Binding a FeoA-like domain with a designed minibinder

A proline in a loop, lying near a small strand edge and its flanking helices, is the most distinctive residue of this site. The target is a ferrous iron transporter FeoA-like domain-containing protein from Ignavibacteriota, or possibly one domain of it, and the binder is a 79-residue miniprotein. Every structure and binding outcome here is a computed prediction, unsupported by any affinity measurement.

Target sequence: MCNLTDFKKGSKVRIADISAGYGAKRNLMNIGLSVGDIIEIKRISSLRGPIIVLYENTEIAIGHGLAQKILAEGI

Starting binder: DDNATIEERVAFLRRFKRREPRAFEYLARRRLRLLESPGGPRVFSTAKFSPEGRRAFRALAAVSEDMTAEQFRAFLERQ

Co-folded model of the target and the binder:
Amino acid sequence: MCNLTDFKKGSKVRIADISAGYGAKRNLMNIGLSVGDIIEIKRISSLRGPIIVLYENTEIAIGHGLAQKILAEGI
Amino acid sequence: DDNATIEERVAFLRRFKRREPRAFEYLARRRLRLLESPGGPRVFSTAKFSPEGRRAFRALAAVSEDMTAEQFRAFLERQ
């Protein structure tokens, strides 16, 4: 089990845990992303910048710090 | 789309800015904010944008992939 920044571009992963604080969890819930959801890593910034994932045909940009607090497992 | 060169993406972004300047400004600002605050709880979804707006956000992400926030801000000022 790794955080989102540990996966390669193209990986499909299932969100296992979100260790972020209340505000970040609320932000994720507002866009429909929660534990158990499956996403695909589409783009990784080389300067510890945001990652872009695909969720239900929608691109979601996740800040690097928040991505480090989202644990997932490869599928 | 994923095969577009940086030059092609910049040309598209210039056309998009002419057609939809408010959408361009908003998307560019969202990308900049994500770069400026890597430790924060930032998340952004393109779900509410047109296909062209979503393509613009992808192009902004691609051209800024190896940029710092300051480099990206300078890039935006040249557009």
């Amino acid at each position: 089990m790794c955080n989102l920044t540990d996966f390669k571009k193209g990986s499909k992963v299932r969100i296992a845990d979100i260790s972020a604080g209340y505000g970040a969890k609320r932000n994720l819930m507002n866009i429909g992303l929660s534990v158990g959801d499956i996403i695909e890593i589409k783009r990784i910034s080389s300067l510890r910048g945001p990652i872009i994932v695909l969720y239900e045909n929608t691109e979601i940009a996740i800040g690097h710090g928040l991505a480090q607090k989202i644990l997932a497992e490869g599928i | 789309d994923d095969n577009a060169t940086i030059e092609e993406r910049v040309a598209f972004l210039r056309r998009f800015k002419r057609r939809e300047p408010r959408a361009f400004e908003y998307l560019a600002r969202r990308r900049l904010r994500l770069l400026e605050s890597p430790g924060g709880p930032r998340v952004f979804s393109t779900a509410k944008f047109s296909p062209e707006g979503r393509r613009a956000f992808r192009a902004l992400a691609a051209v800024s992939e190896d940029m710092t926030a300051e480099q990206f801000r300078a890039f935006l000022e040249r557009q």

In the starting model, binder L34 and L35 rest against that proline, target P50. Binder R42, F44 and T46 form backbone hydrogen bonds with target G63, A61 and E59, respectively, while binder F57 lies over target I52 and A61. Each candidate is made by swapping residues in the incumbent, the best design so far, and is compared with it. Swaps always refer to the binder.

(1) A61E replaces an alanine in the binder's third helix that grazes target R43 and I52. Relative to the incumbent, it is predicted to make a poorer binder, and it is discarded. The model cannot place the candidate reliably. Glutamate might pair with the target arginine, but it may be too large for a space so near the isoleucine.

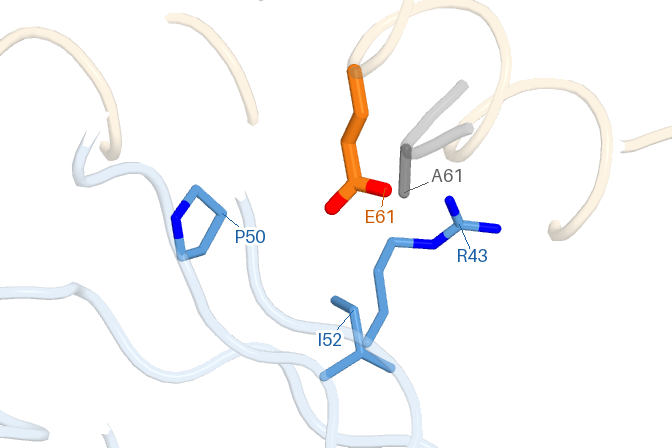
A61E beside target R43, P50 and I52, with the old side chain gray, the new one orange and target residues blue. Dashes in these pictures mark polar contacts in a single prediction; the discussion ignores those that don't recur across predictions.

(2) F44W enlarges the binder strand residue whose backbone is hydrogen-bonded to target A61. The swap renders the binder less potent in the prediction, so phenylalanine stays. No dependable bound structure emerges. The bulkier indole may disturb the strand's seating, although there are no contacts to confirm this.

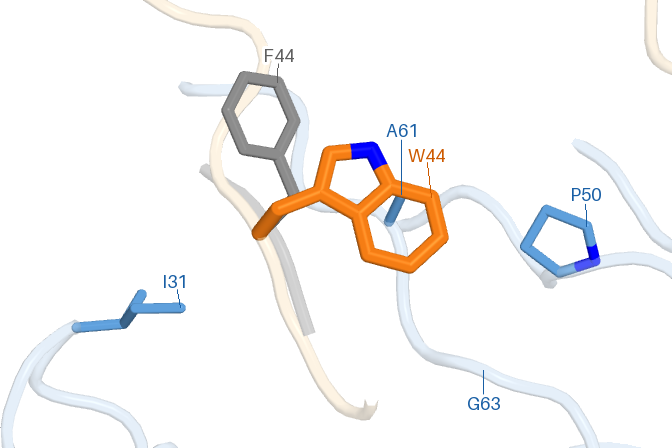
F44W with target I31, P50, A61 and G63.

(3) M67F alters a binder loop methionine that brushes target L47. With it in place, the target is expected to be engaged worse than by the incumbent, which is retained. The binding geometry is again uncertain. A rigid ring perhaps fits poorly where a flexible chain can adapt.

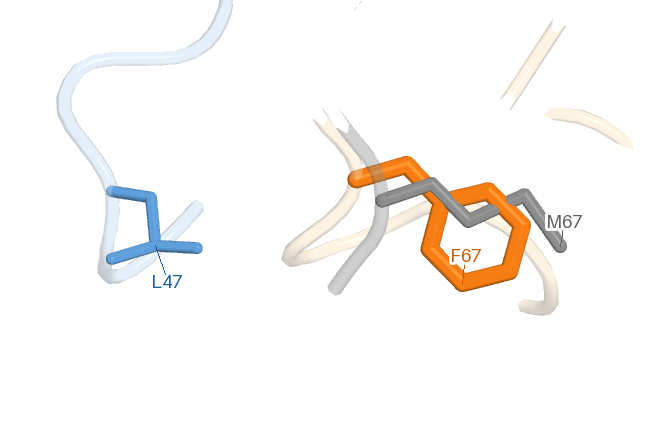
M67F next to target L47.

(4) P41D changes a binder loop proline that lies against target A24 and hydrogen-bonds through its backbone to target N27. The calculation suggests that it strengthens binding greatly, and the candidate becomes the incumbent. Binder D41 keeps the contact with target A24 and forms a salt bridge with target K69, while binder V43 gains target L66. A polar residue free of proline's ring constraint may let the loop settle better against the target helices, so the benefit need not come from charge.

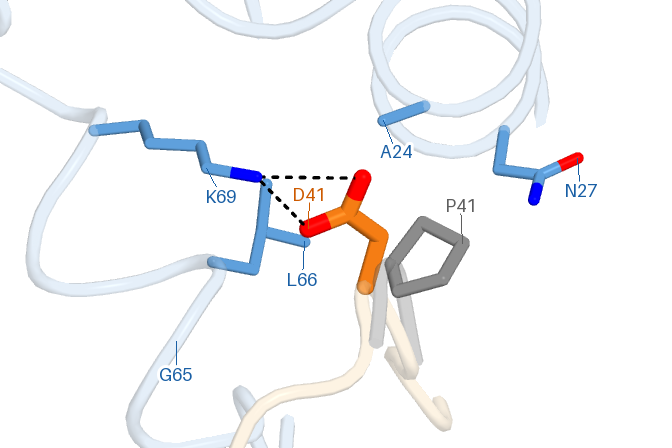
P41D among target A24, N27, G65, L66 and K69.

(5) S45P/A62G changes a binder strand serine that contacts target I31 and a helical alanine that skims target R43. For this variant, predicted binding deteriorates sharply, and neither swap is kept. No trustworthy complex is obtained. Proline removes a backbone hydrogen-bond donor and glycine tends to destabilize helices, so either or both could be responsible.

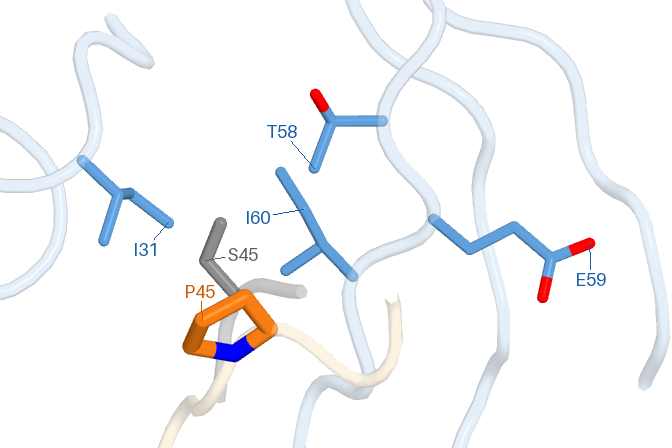
S45P with target I31, T58, E59 and I60.

(6) R31Q replaces an arginine of the binder's second helix that, in the incumbent, leans on target P50. The variant is modelled as a stronger binder and is carried forward. Glutamine only grazes the proline, but binder L35 returns to it and binder F57 reaches target E59. A shorter, neutral side chain may leave the neighboring leucine more room to cover the proline ring.

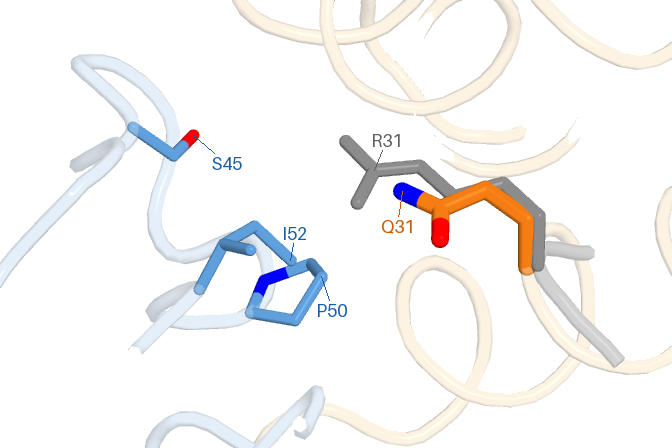
R31Q near target S45, P50 and I52.

(7) D41P restores the original proline in place of the binder aspartate that contacts target A24 and pairs with target K69. This makes a poorer predicted binder than the incumbent, so aspartate remains. The backbone hydrogen bond to target N27 returns and the salt bridge disappears. Proline thus appears the less suitable residue with either arginine or glutamine at binder position 31.

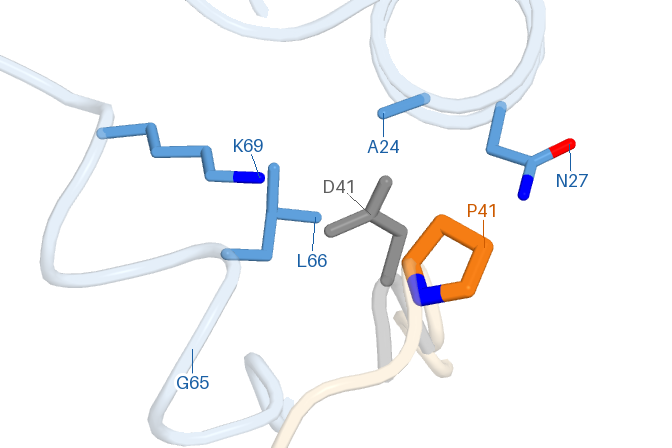
D41P with target A24, N27, G65, L66 and K69.

(8) R9N removes a positive charge from the binder's first helix, close to the similarly charged target R43. It renders the binder neither more nor less potent in the model and is not adopted. Asparagine finds no lasting partner on the target, while binder D2 gains a salt bridge with target K42. The repulsion between the arginines probably costs little.

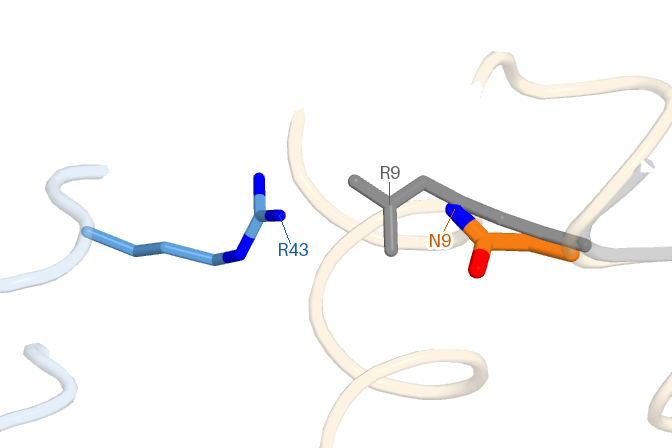
R9N and target R43.

(9) G40L/R42L introduces leucines on both sides of binder D41. The old glycine lightly touches target G65 and L66, and the old arginine makes a backbone hydrogen bond with target G63. With both swaps in place, the target is predicted to be engaged better, and this candidate takes over as incumbent. Binder L40 only brushes target L66, and binder L42 keeps the backbone bond. Binder D41 now also presses against target L66 and K69, while binder E65 exchanges a hydrogen bond with target S45 for a backbone bond with target S46. The leucines may act by shaping the loop, but their contributions cannot be separated.

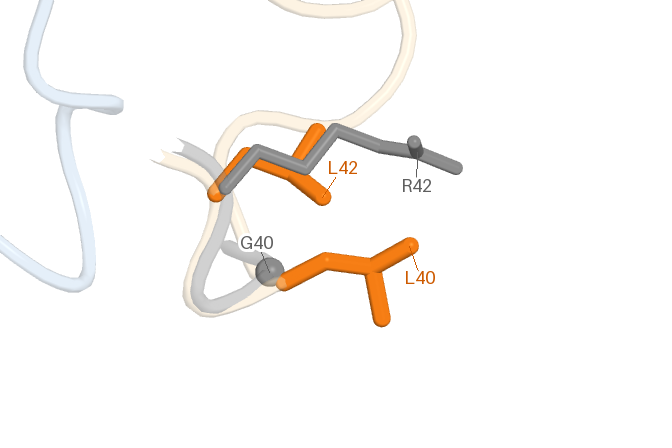
R42L and G40L, with no target residue near enough to be drawn.

(10) A61D puts a short acid in place of the binder alanine, which now rests on target I52. The model suggests that this weakens binding, and alanine is retained. Aspartate contacts target I52 and forms a salt bridge with target R43, but binder L35 leaves target P50 and binder T46 loses a hydrogen bond to target E59. The new ion pair apparently does not repay the disruption caused by a larger side chain.

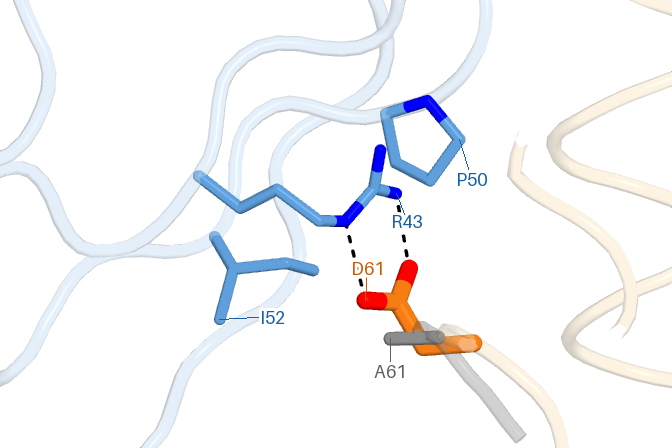
A61D beside target R43, P50 and I52.

(11) L40N substitutes a polar residue for the binder leucine at the fringe of target L66. Computed binding deteriorates markedly, so leucine stays. Asparagine makes glancing contact with target G63, G65 and L66, while binder D41 loses its close packing against target L66 and K69. Leucine may therefore help by positioning its neighbor, and asparagine's different backbone preferences could reshape the loop.

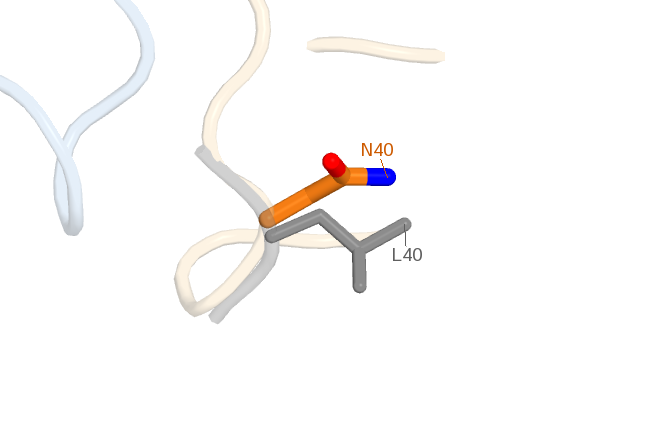
L40N, with no target residue within drawing range.

(12) A61M/A62V enlarges adjacent binder alanines, the first resting on target I52 and the second barely reaching target R43. The variant is expected to be a much weaker binder than the incumbent and is set aside. Methionine spans target P50 and I52, and valine meets target R43, yet binder T46 loses both packing and a hydrogen bond with target E59. The combined bulk may wedge the helix outward at the expense of the strand.

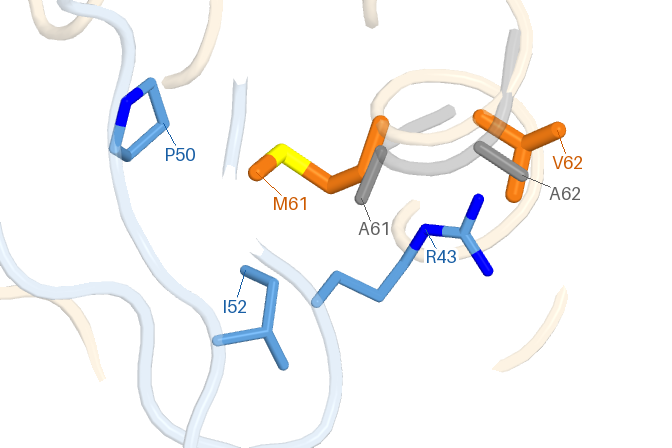
A61M and A62V with target R43, P50 and I52.

(13) R30A trims an arginine in the binder's second helix that has no persistent contact with the target. Relative to the incumbent, it makes an equivalent binder in the prediction, and the incumbent stands. Alanine likewise stays clear of the target. Both residues suit a helix, which may explain the tolerance at this position.

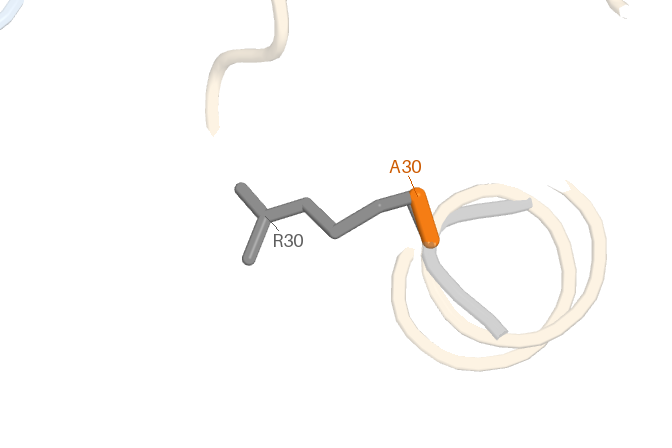
R30A, with no target residue close enough to show.

(14) D41Q neutralizes and lengthens the binder aspartate that lies against target A24, L66 and K69 and forms a salt bridge with that lysine. It renders the binder about equally potent by calculation, so aspartate is kept. Glutamine contacts target A20 and L66 and hydrogen-bonds to the backbone of target G21. The salt bridge thus seems replaceable when another polar side chain finds its own partner and preserves contact with target L66.

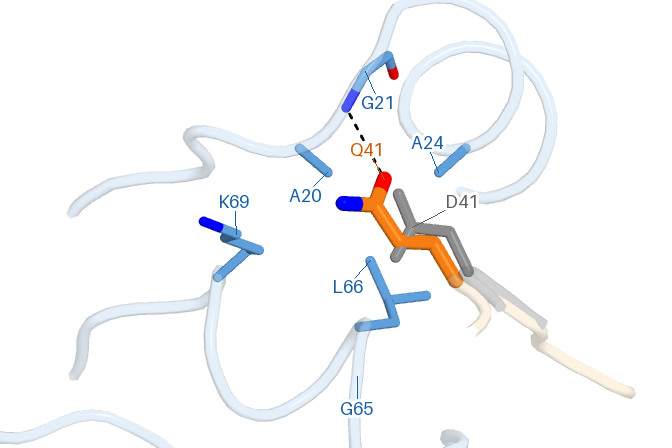
D41Q among target A20, G21, A24, G65, L66 and K69.

(15) A61M alone replaces the binder alanine on target I52. With it in place, the target is engaged worse in the model, and the swap is dropped. Methionine reaches target P50 and I52, but binder L35 and F57 lose those respective contacts, and binder T46 loses a hydrogen bond to target E59. Methionine seems to displace existing packing. The steeper decline with A61M/A62V suggests that valine adds a penalty of its own in that setting.

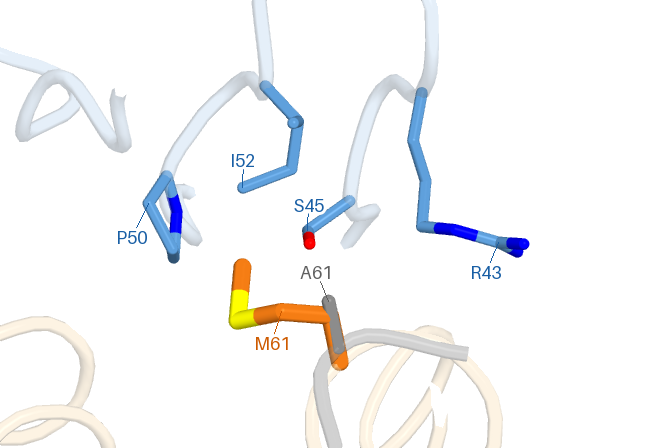
A61M near target R43, S45, P50 and I52.

(16) A61L places a branched hydrophobic residue where the same binder alanine meets target I52. The prediction is that it weakens binding severely, leaving the incumbent unchanged. Leucine keeps that contact and binder Q31 closes on target P50, but binder L35 comes off the proline and binder T46 loses packing and a hydrogen bond with target E59. Since acidic and hydrophobic replacements all fare worse, size is the likeliest common cause.

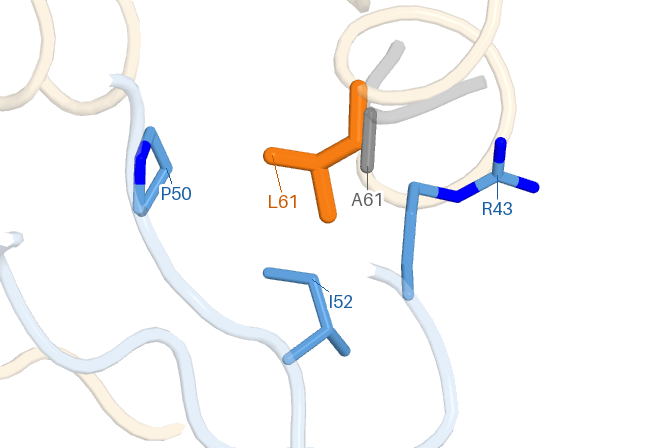
A61L with target R43, P50 and I52.

(17) Q31E/R54Q changes the binder glutamine that skims target P50 and the binder arginine that hydrogen-bonds to the backbone of target N57. Predicted binding deteriorates substantially, and both swaps are discarded. Binder E31 still grazes the proline, but binder Q54 makes only faint contact with target N57, and binder T46 again loosens its hold on target E59. Losing the arginine's reach near this acidic residue could matter, as could the new negative charge, and neither swap is tested alone.

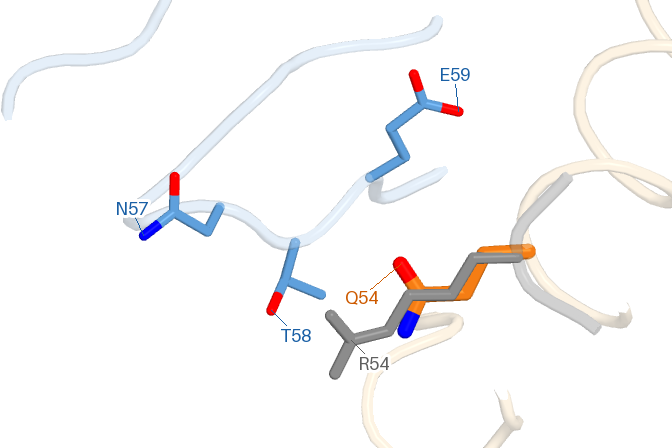
R54Q beside target N57, T58 and E59.

(18) D41A/F44L shortens the binder aspartate that contacts target A24, L66 and K69, along with the phenylalanine whose backbone pairs with target A61. The variant is computed to be a far weaker binder and is not kept. The binder shifts on the target: its A41 now touches target N27 and I62, and its L44 lies on target I52, E59 and A61. The backbone bond of binder L44 goes to target E59, and that between binder L42 and target G63 is lost. The strand appears to have slipped out of its former register, though neither swap can be singled out.

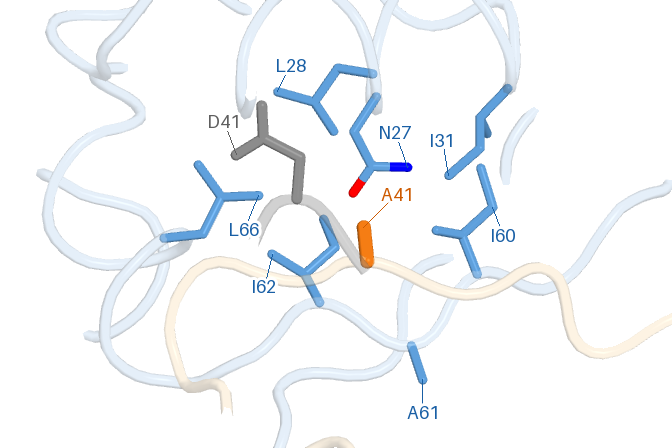
D41A, with the old binder laid onto the new pose, among target N27, L28, I31, I60, A61, I62 and L66.

The best design overall is candidate 9, which carries R31Q/G40L/P41D/R42L. It is predicted to bind far better than the starting design, and its interface is modelled with confidence.

Final binder: DDNATIEERVAFLRRFKRREPRAFEYLARRQLRLLESPGLDLVFSTAKFSPEGRRAFRALAAVSEDMTAEQFRAFLERQ

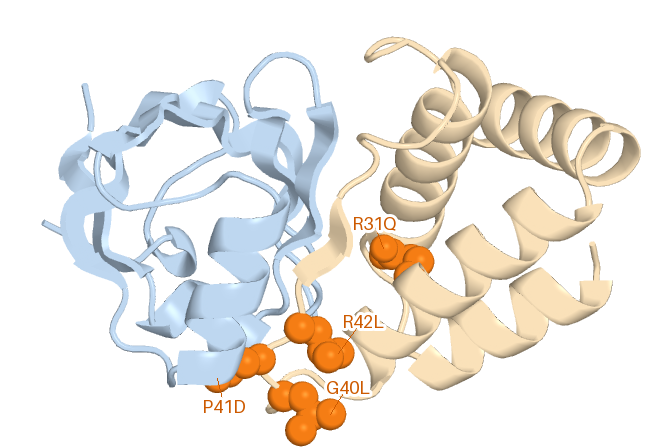
The final complex, with the target pale blue, the binder pale orange and side chains that differ from the start as orange spheres.

For this target, the predictions favor a binder that pairs its backbone with target G63, A61 and E59 through binder positions 42, 44 and 46. Phenylalanine is preferred to tryptophan at binder position 44, and binder T46, R54 and R58 supply polar contacts around target N57 and E59. In the preceding binder loop, the models favor leucine over asparagine at 40, accompanied by leucine at 42, and aspartate or glutamine over proline at 41.

Hydrophobic cover in the favored model comes from binder V43 on target L28, I31 and L66, binder L34 and L35 on target P50, and binder F57 on target I52 and A61. Glutamine is preferred to arginine at binder position 31, and position 61 is best left as small as alanine. Binder positions 9 and 30 tolerate the neutral residues tried. The predictions discourage phenylalanine at binder position 67, the paired introduction of proline at 45 and glycine at 62, and any added contact that comes at the cost of the strand pairing or the hold on target E59.